Mutations at the interface of a nanobody with an archaeal DUF3227 protein

The surface that the nanobody covers is largely helical and rich in hydrophobic side chains, with a few glycines and polar residues among them. It belongs to a DUF3227 domain-containing protein from a Candidatus Bathyarchaeota archaeon, and the sequence used may be one domain of that protein.

Target sequence: MKEEFEAIFEEAVDKGLSIIGSVSKEVILHFMSENYGVKKGSMGSDPSRIHEALMGILGDGARFAEKCILSALCELTGLEPITVKDKGFVEAIREIRRIYEEKRSRSPGI

Starting nanobody: QVQLQESGGGLVQAGGSLRLSCAVSGIVSSIILIYWYRQAPGKQRELVAIINSGGGTLYADSAKGRFTISRDNTKNTVYLQMDNLKPEDTAVYYCNAMTWGDNYWGQGTQVTVSS

Here is the predicted structure of the unmutated complex.
Amino acid sequence: MKEEFEAIFEEAVDKGLSIIGSVSKEVILHFMSENYGVKKGSMGSDPSRIHEALMGILGDGARFAEKCILSALCELTGLEPITVKDKGFVEAIREIRRIYEEKRSRSPGI
Amino acid sequence: QVQLQESGGGLVQAGGSLRLSCAVSGIVSSIILIYWYRQAPGKQRELVAIINSGGGTLYADSAKGRFTISRDNTKNTVYLQMDNLKPEDTAVYYCNAMTWGDNYWGQGTQVTVSS
């Protein structure tokens, strides 16, 4: 079974980067793939690599891109942005995943 | 608003060097990164190099080992040093500034490498 959260996270990356603009997203995605091995279809499995890539490509601008990605991820998972207000990128994604998956494991309850 | 003006292009023999300049003006603090594209007639544009606000640089494979991107913050100018030039490097070179939501292009500078 495909990891559902990883697919949602990859969608959040796409949506978050789209806020920068379509030309800018293509530049960023090109270097993520070519220099960091971060490719469509498998991005969702390695948030640490995405952080590393955004820092290498955007420098200080990575902070804004990561904020946009986290905002999109909160929207897609039904969480409020305050859930991750004081967390770094990777820690925030782990926390959102934990909450999302706990909520879904309780939903099928007997 | 950001304005960009390229200069330093010209005709050079194969094996030679050129330094391109990109003078940046306007709201410079809004710039996330500056990058170079190039486009030869009838071909798709090709990314060459980027430099971010912290000075980090990345290069496309075609540029590695021969081209160096750098910045002089006192002059608000980004440079592309191009060494060991080949006829395949013949193109119009554009510098670009990325901001949130927008990209700004210069008018381009022609580089022609004769064999």

Every structure and effect described here comes from computational prediction, with no laboratory measurement behind it. Residues are numbered sequentially along each chain, not by an antibody scheme. Each mutant is made from, and compared with, the working design, meaning the best design up to that point. Mutations are always in the binder.

The first mutant has glutamate in place of Asn103, a CDR3 residue that rests against the target's Val23 and hydrogen-bonds to its Ser24. The predicted effect is to leave binding about as it is, and the mutation is not kept. Glutamate retains those contacts, reaches the target's Gly21 and bonds to the backbone of Val23 and Ser24. Elsewhere, the binder's Tyr35 gains a bond to Ser24, but its Asn52 and Gly101 lose bonds to the target's backbone, so gains and losses may cancel.

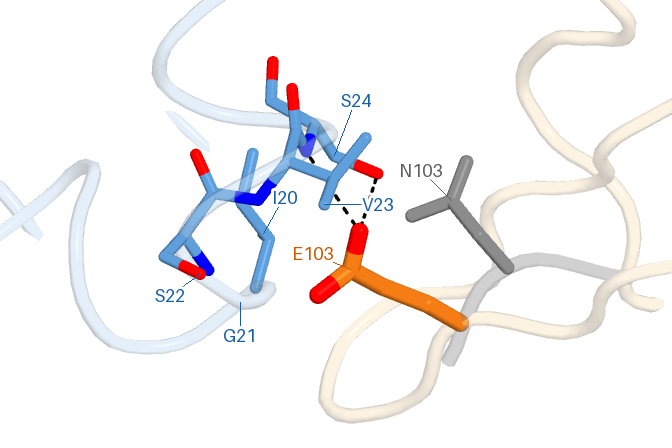
Glutamate in place of Asn103 beside target residues Ile20 to Ser24, with the old side chain gray, the new one orange and the target's residues blue. These views use one predicted model apiece and draw its polar contacts as dashes; some don't hold up in repeat predictions, and the text doesn't count them.

The next mutant combines valine in place of Leu33, in CDR1, with tryptophan in place of Leu58, in CDR2. Both leucines touch the target's Ile57, and the second also meets its Phe31 and Asn35. With this pair, engagement is expected to be severely impaired. No reliable binding arrangement emerges. Valine may leave a gap or tryptophan may crowd the surface, but their effects cannot be separated.

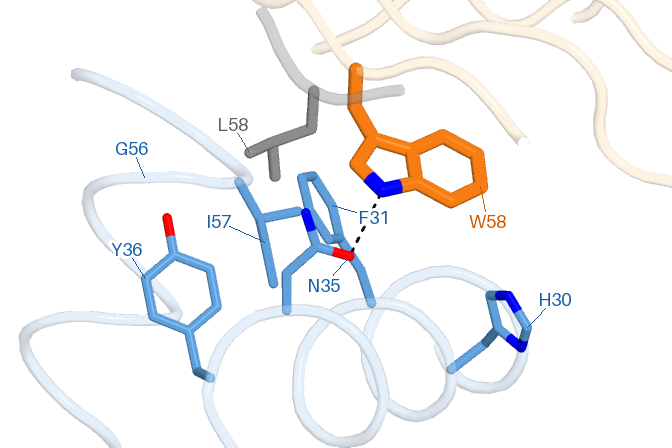
Tryptophan in place of Leu58, near the target's Phe31, Asn35 and Ile57.

Phenylalanine in place of Tyr35, a CDR1 residue lying on the target's Val27, is paired with glycine in place of Asn103, which contacts the target's Val23 and Ser24. The model indicates a weaker interface and cannot place the nanobody with confidence. Each mutation removes a polar group near Ser24, which may matter, though neither is tested alone.

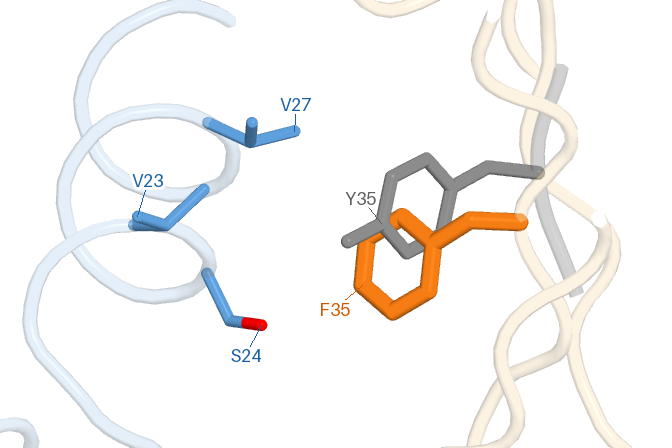
Phenylalanine in place of Tyr35, with the target's Val23, Ser24 and Val27.

Another mutant carries arginine in place of Tyr35 and glutamate in place of Gly101. The tyrosine covers the target's Val27, while the CDR3 glycine forms a backbone-to-backbone hydrogen bond with the target's Ile20. Together they are predicted to weaken binding greatly, and the complex is too uncertain to interpret. Charges beside hydrophobic residues could be costly, as could the loss of glycine's flexibility.

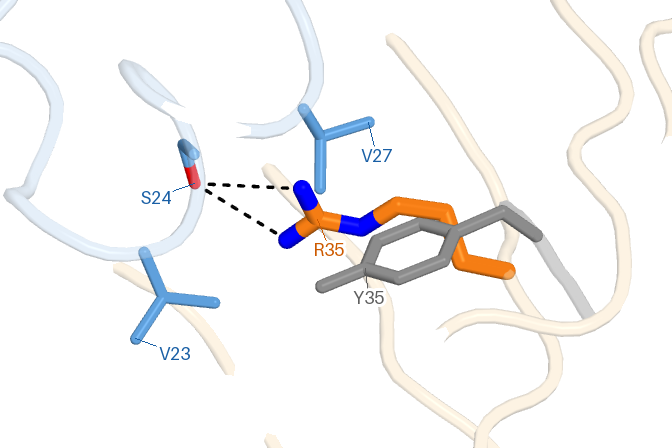
Arginine in place of Tyr35, with the target's Val23, Ser24 and Val27.

Tyrosine in place of Met98 alters a CDR3 side chain that nestles among the target's Ile20, Ser24 and Val27. If the binder takes it on, its predicted engagement is impaired. There is no dependable structure, but a rigid ring plausibly fits poorly in a space that flexible methionine can follow.

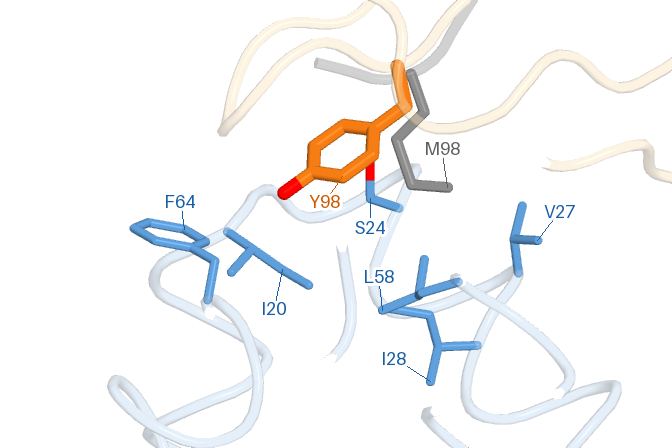
Tyrosine in place of Met98, among the target's Ile20, Ser24, Val27 and Ile28.

Phenylalanine in place of Asn103 again changes the partner of the target's Val23 and Ser24. In the model the interface is much weaker, and the nanobody finds no convincing position. The ring adds bulk and cannot reproduce asparagine's hydrogen bond, which suggests that this site prefers a polar group.

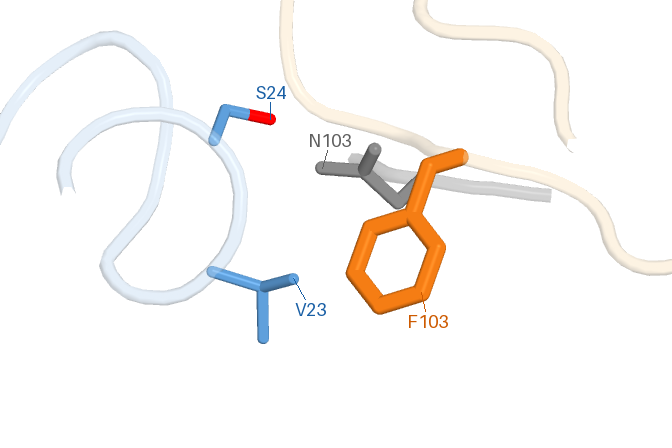
Phenylalanine in place of Asn103, beside the target's Val23 and Ser24.

Next come isoleucine in place of Leu33, which touches the target's Ile57, and glycine in place of Asp102, a CDR3 residue that only grazes the target's Ile20 and Ser24. Their predicted effect is to strengthen binding, and this mutant becomes the working design. Isoleucine lies against the target's Leu58 instead, the new glycine makes no lasting contact, and the binder's Gly101 loses its bond to Ile20. Better hydrophobic fit, a freer loop or removal of a charge could each contribute, and neither mutation can be credited alone.

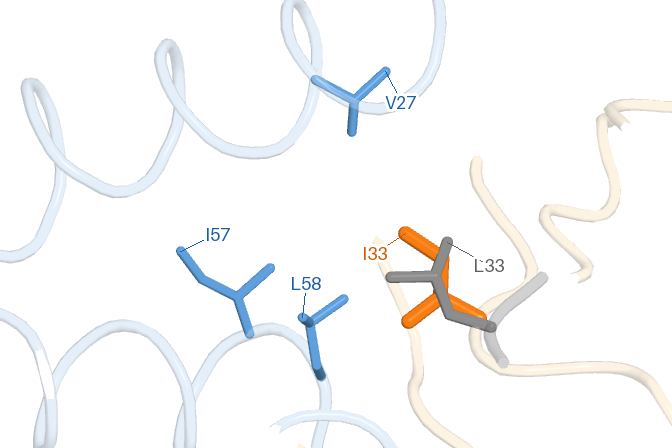
Isoleucine in place of Leu33, with the target's Val27, Ile57 and Leu58.

Arginine in place of Asn52 is then combined with leucine in place of Trp100. The CDR2 asparagine bonds to the backbone of the target's Gly56 and touches its Leu58, while the CDR3 tryptophan spans the target's Ile20, Gly61 and Phe64. Engagement is expected to suffer. Arginine keeps the old contacts and adds the target's Ile57, but leucine hardly reaches Phe64, and the binder loses contacts with the target's Glu34 and Asn35. Reduced hydrophobic cover is one possible cause.

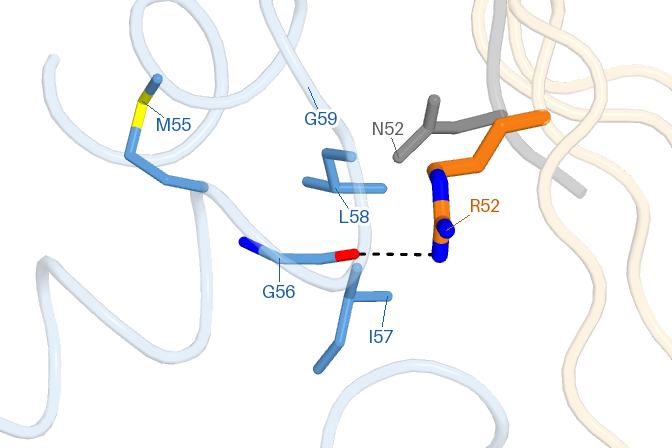
Arginine in place of Asn52, beside target residues Met55 to Gly59.

Arginine in place of Asn52 is also tried alone, replacing the same contacts with the target's Gly56 and Leu58. The model gives a much weaker interface, with no trustworthy arrangement of the chains. A long, charged side chain seems ill suited here, so the preceding loss need not come from leucine. The contacts do not explain why the pair fares less badly.

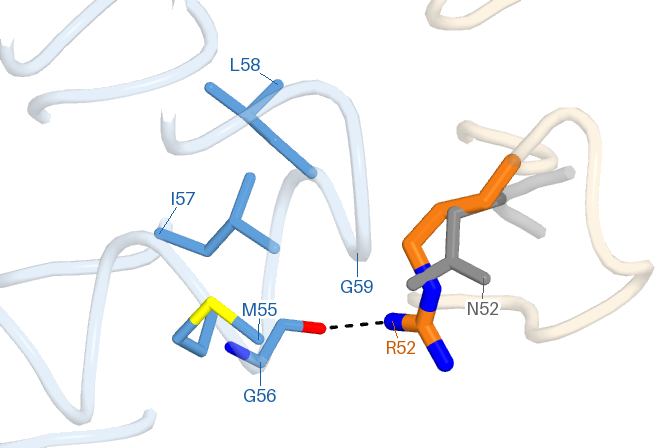
Arginine in place of Asn52 as a single mutation, beside target residues Met55 to Gly59.

Glutamate in place of Asn103 returns, now alongside the binder's Ile33 and Gly102, with the asparagine still contacting the target's Val23 and Ser24. It is predicted to strengthen binding greatly, and it joins the working design. Glutamate touches the target's Gly21 and Val23, bonds to the Ser24 side chain, and accepts backbone hydrogen bonds from Ser22, Val23 and Ser24. These residues begin a helix, where exposed amide groups suit a carboxylate. The binder's Ile32 and Tyr35 also extend their packing, although its Asn52 loses the bond to the target's Gly56.

The same mutation was neutral earlier, when it did not reach the Ser22 backbone, so its value appears to depend on its surroundings. Replacing the binder's Asp102 may have removed a neighbouring negative charge or let the loop settle, but a role for Ile33 cannot be excluded.

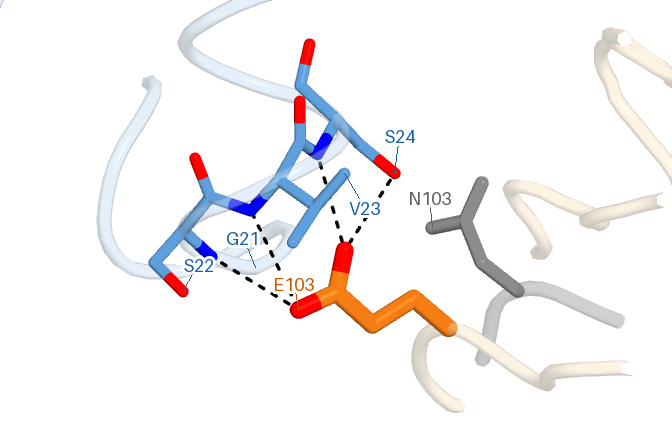
Glutamate in place of Asn103, beside the target's Gly21, Ser22, Val23 and Ser24.

The following mutant has tyrosine in place of Ile33, which rests on the target's Leu58, and phenylalanine in place of Tyr59, a CDR2 residue that just brushes the target's Phe31. With both, predicted engagement falls sharply, and the nanobody's placement is uncertain. Crowding at position 33 is plausible, since the other mutation removes only a hydroxyl, but this is not tested separately.

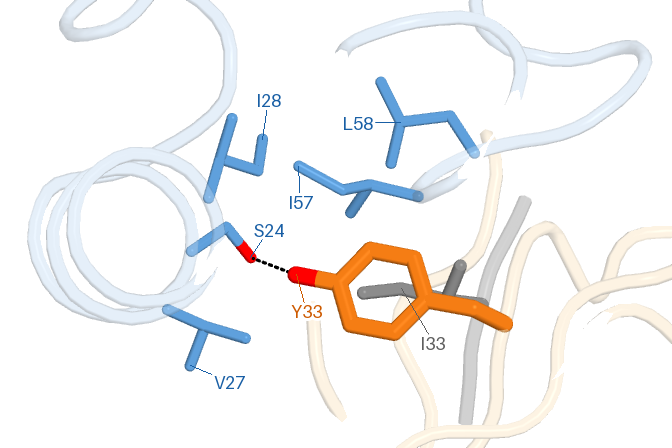
Tyrosine in place of Ile33, near the target's Val27, Ile28, Ile57 and Leu58.

Threonine in place of Ile34 changes a CDR1 residue with no persistent target contact. The model leaves the interface essentially intact, and the working design keeps isoleucine. Threonine makes no steady contact either, which probably explains the indifference.

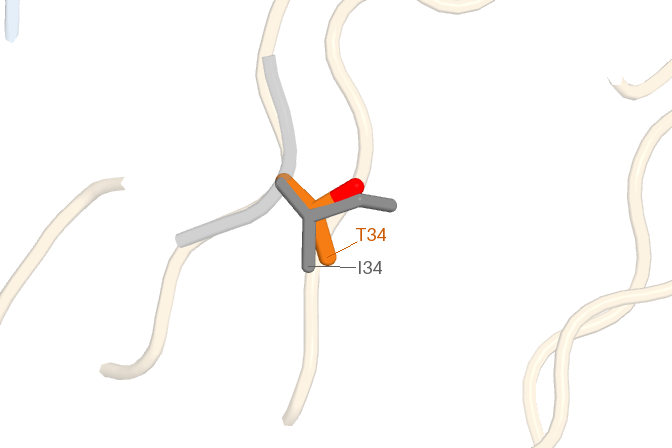
Threonine in place of Ile34, with no target residue close enough to be drawn.

Phenylalanine in place of Ile32 enlarges a CDR1 residue that now sits against the target's Leu58, Gly61 and Phe64. The computed effect is to weaken binding greatly. The ring keeps Gly61 and Phe64 but loses Leu58. The binder's Ser53 gains a hydrogen bond to the target's Asp60, while its Tyr35 loses one to the target's Ser24, suggesting that the added bulk shifts the fit more widely.

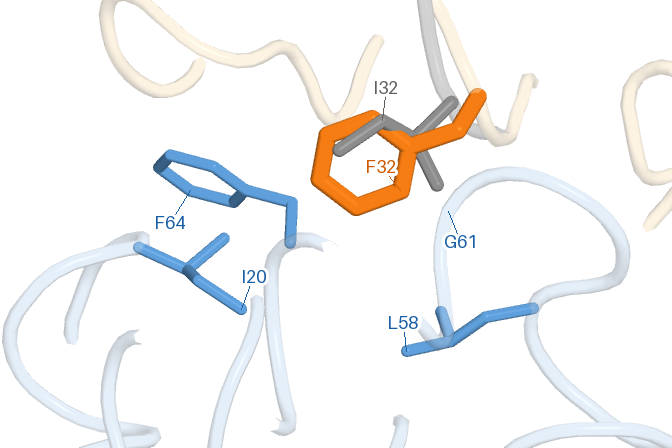
Phenylalanine in place of Ile32, with the target's Ile20, Leu58, Gly61 and Phe64.

Leucine in place of Ile50 moves the branch point of a CDR2 side chain that bridges the target's Phe31 and Ile57. Engagement is expected to be impaired. Leucine touches Phe31 but no longer Ile57, so shape appears to matter even when size and hydrophobicity are conserved.

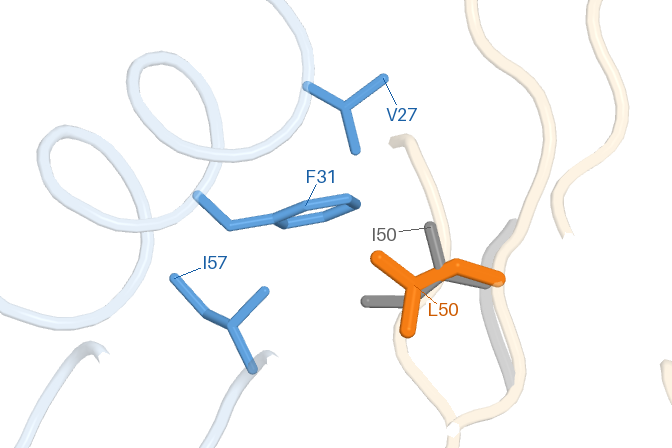
Leucine in place of Ile50, with the target's Val27, Phe31 and Ile57.

Aspartate in place of Glu103 shortens the side chain that bonds to the target's backbone from Ser22 to Ser24. According to the model, the interface weakens greatly. Only the bond to the Ser24 side chain remains, and the binder's Tyr35 loses its own bond to that serine. Negative charge alone seems insufficient without the length to reach the helix end.

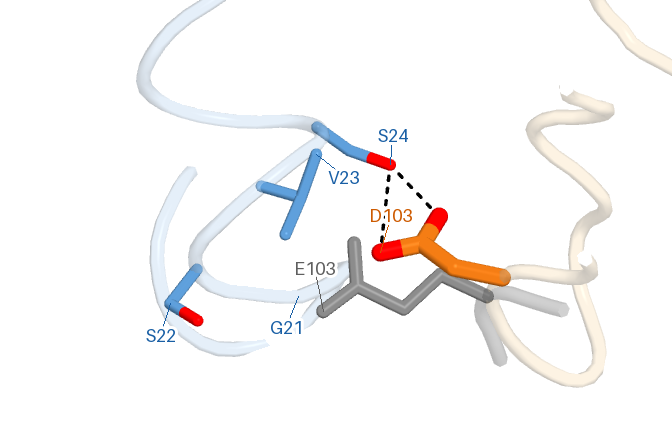
Aspartate in place of Glu103, beside target residues Gly21 to Ser24.

Phenylalanine in place of Asn52 replaces a residue that now bonds to the backbone of the target's Ile57 and touches its Leu58. The prediction is for far weaker binding. The nanobody adopts a different orientation, with the ring against the target's Val27, Ile28, Phe31 and Ile57. As with arginine, the original site may lack room for a large side chain.

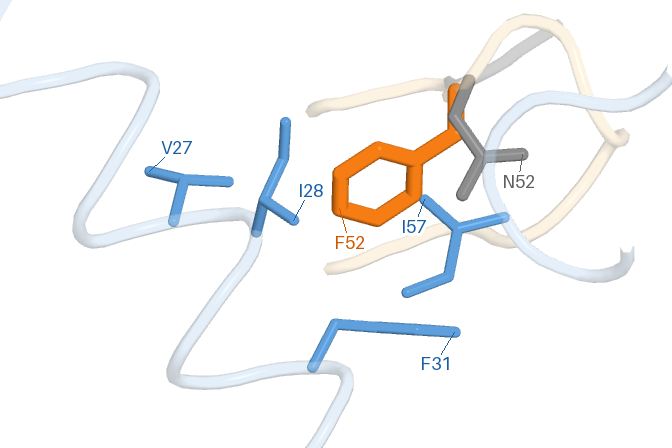
Phenylalanine in place of Asn52, with the previous binder laid onto the new pose near the target's Val27, Ile28, Phe31 and Ile57.

Leucine in place of Tyr35 is paired with phenylalanine in place of Leu58. The tyrosine covers the target's Val23 and Val27 and bonds to its Ser24, while the original leucine touches the target's Phe31 and Ile57. Modelled engagement is impaired. The new leucine keeps only Val27, whereas phenylalanine adds the target's Asn35 and Gly56. The binder's Glu103 also loses its bond to the target's Ser22. Losses around the helix end may outweigh the extra packing, though neither mutation is isolated.

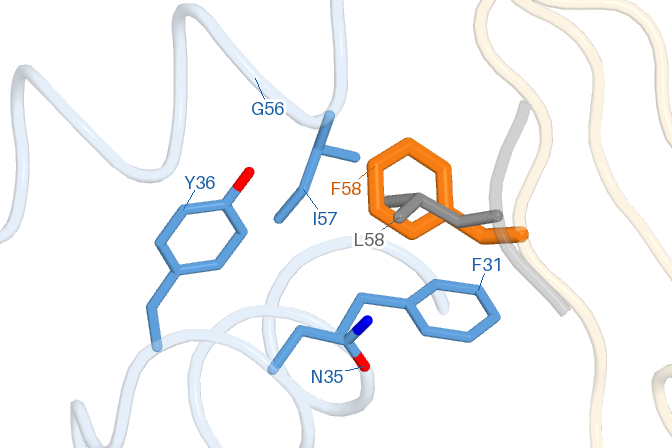
Phenylalanine in place of Leu58, near the target's Phe31, Asn35, Gly56 and Ile57.

A further mutant has threonine in place of Ile50, which contacts the target's Phe31 and Ile57, and valine in place of Tyr59, at the fringe of Phe31. The model shows a much weaker interface and settles on no reliable complex. Smaller, more polar threonine may cover the hydrophobic pair poorly, but valine could also contribute.

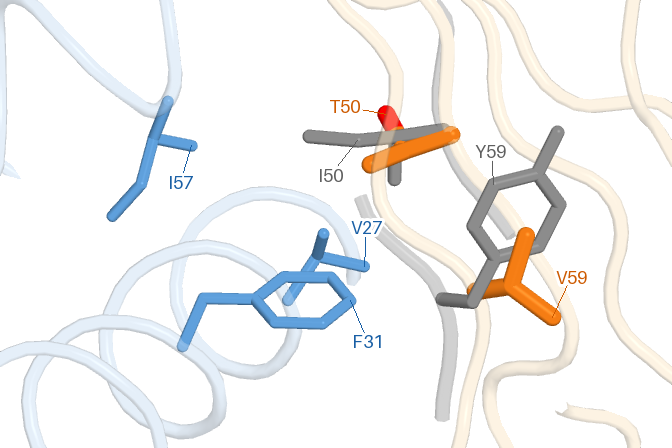
Threonine in place of Ile50 and valine in place of Tyr59, laid onto the earlier design's pose near the target's Val27, Phe31 and Ile57.

The best design overall carries isoleucine in place of Leu33, glycine in place of Asp102 and glutamate in place of Asn103. It is predicted to bind far better than the starting nanobody, through a confidently modelled interface.

Final nanobody: QVQLQESGGGLVQAGGSLRLSCAVSGIVSSIIIIYWYRQAPGKQRELVAIINSGGGTLYADSAKGRFTISRDNTKNTVYLQMDNLKPEDTAVYYCNAMTWGGEYWGQGTQVTVSS

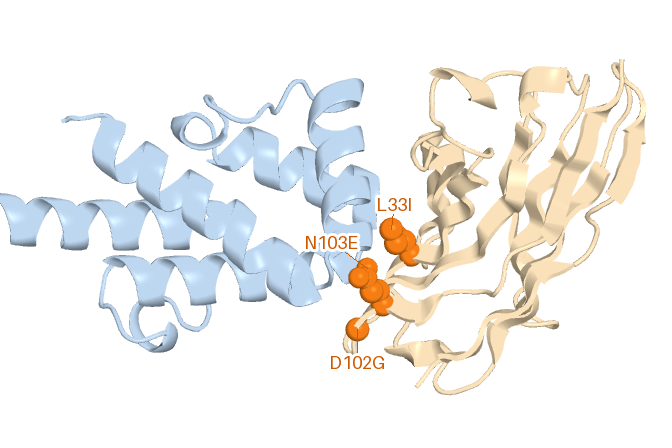
The whole final complex, with the target pale blue, the binder pale orange and the side chains that differ from the start as orange spheres.

Against this target, the predictions favor closely fitted hydrophobic packing beside a polar anchor. The anchor is the binder's Glu103, long enough to reach the target's backbone from Ser22 to Ser24, and advantageous in the company of the binder's Ile33 and Gly102. The binder's Tyr35 supports this region, offering a ring to the target's Val23 and Val27 and a hydroxyl to its Ser24.

For the packing, the predictions favor aliphatic side chains: the binder's Ile32, Ile33 and flexible Met98 around the target's Leu58, and its Ile50 and Leu58 over the target's Phe31 and Ile57. Small, polar Asn52 suits the neighbouring target backbone. The binder's Trp100 covers the target's Phe64, and its framework Leu47 and Trp105 complete the surface, although none of these three is varied alone. The changes to avoid, on these predictions, are aromatic rings at binder positions 32, 52, 98 and 103, arginine at 52, leucine at 50, and shortening the glutamate at 103.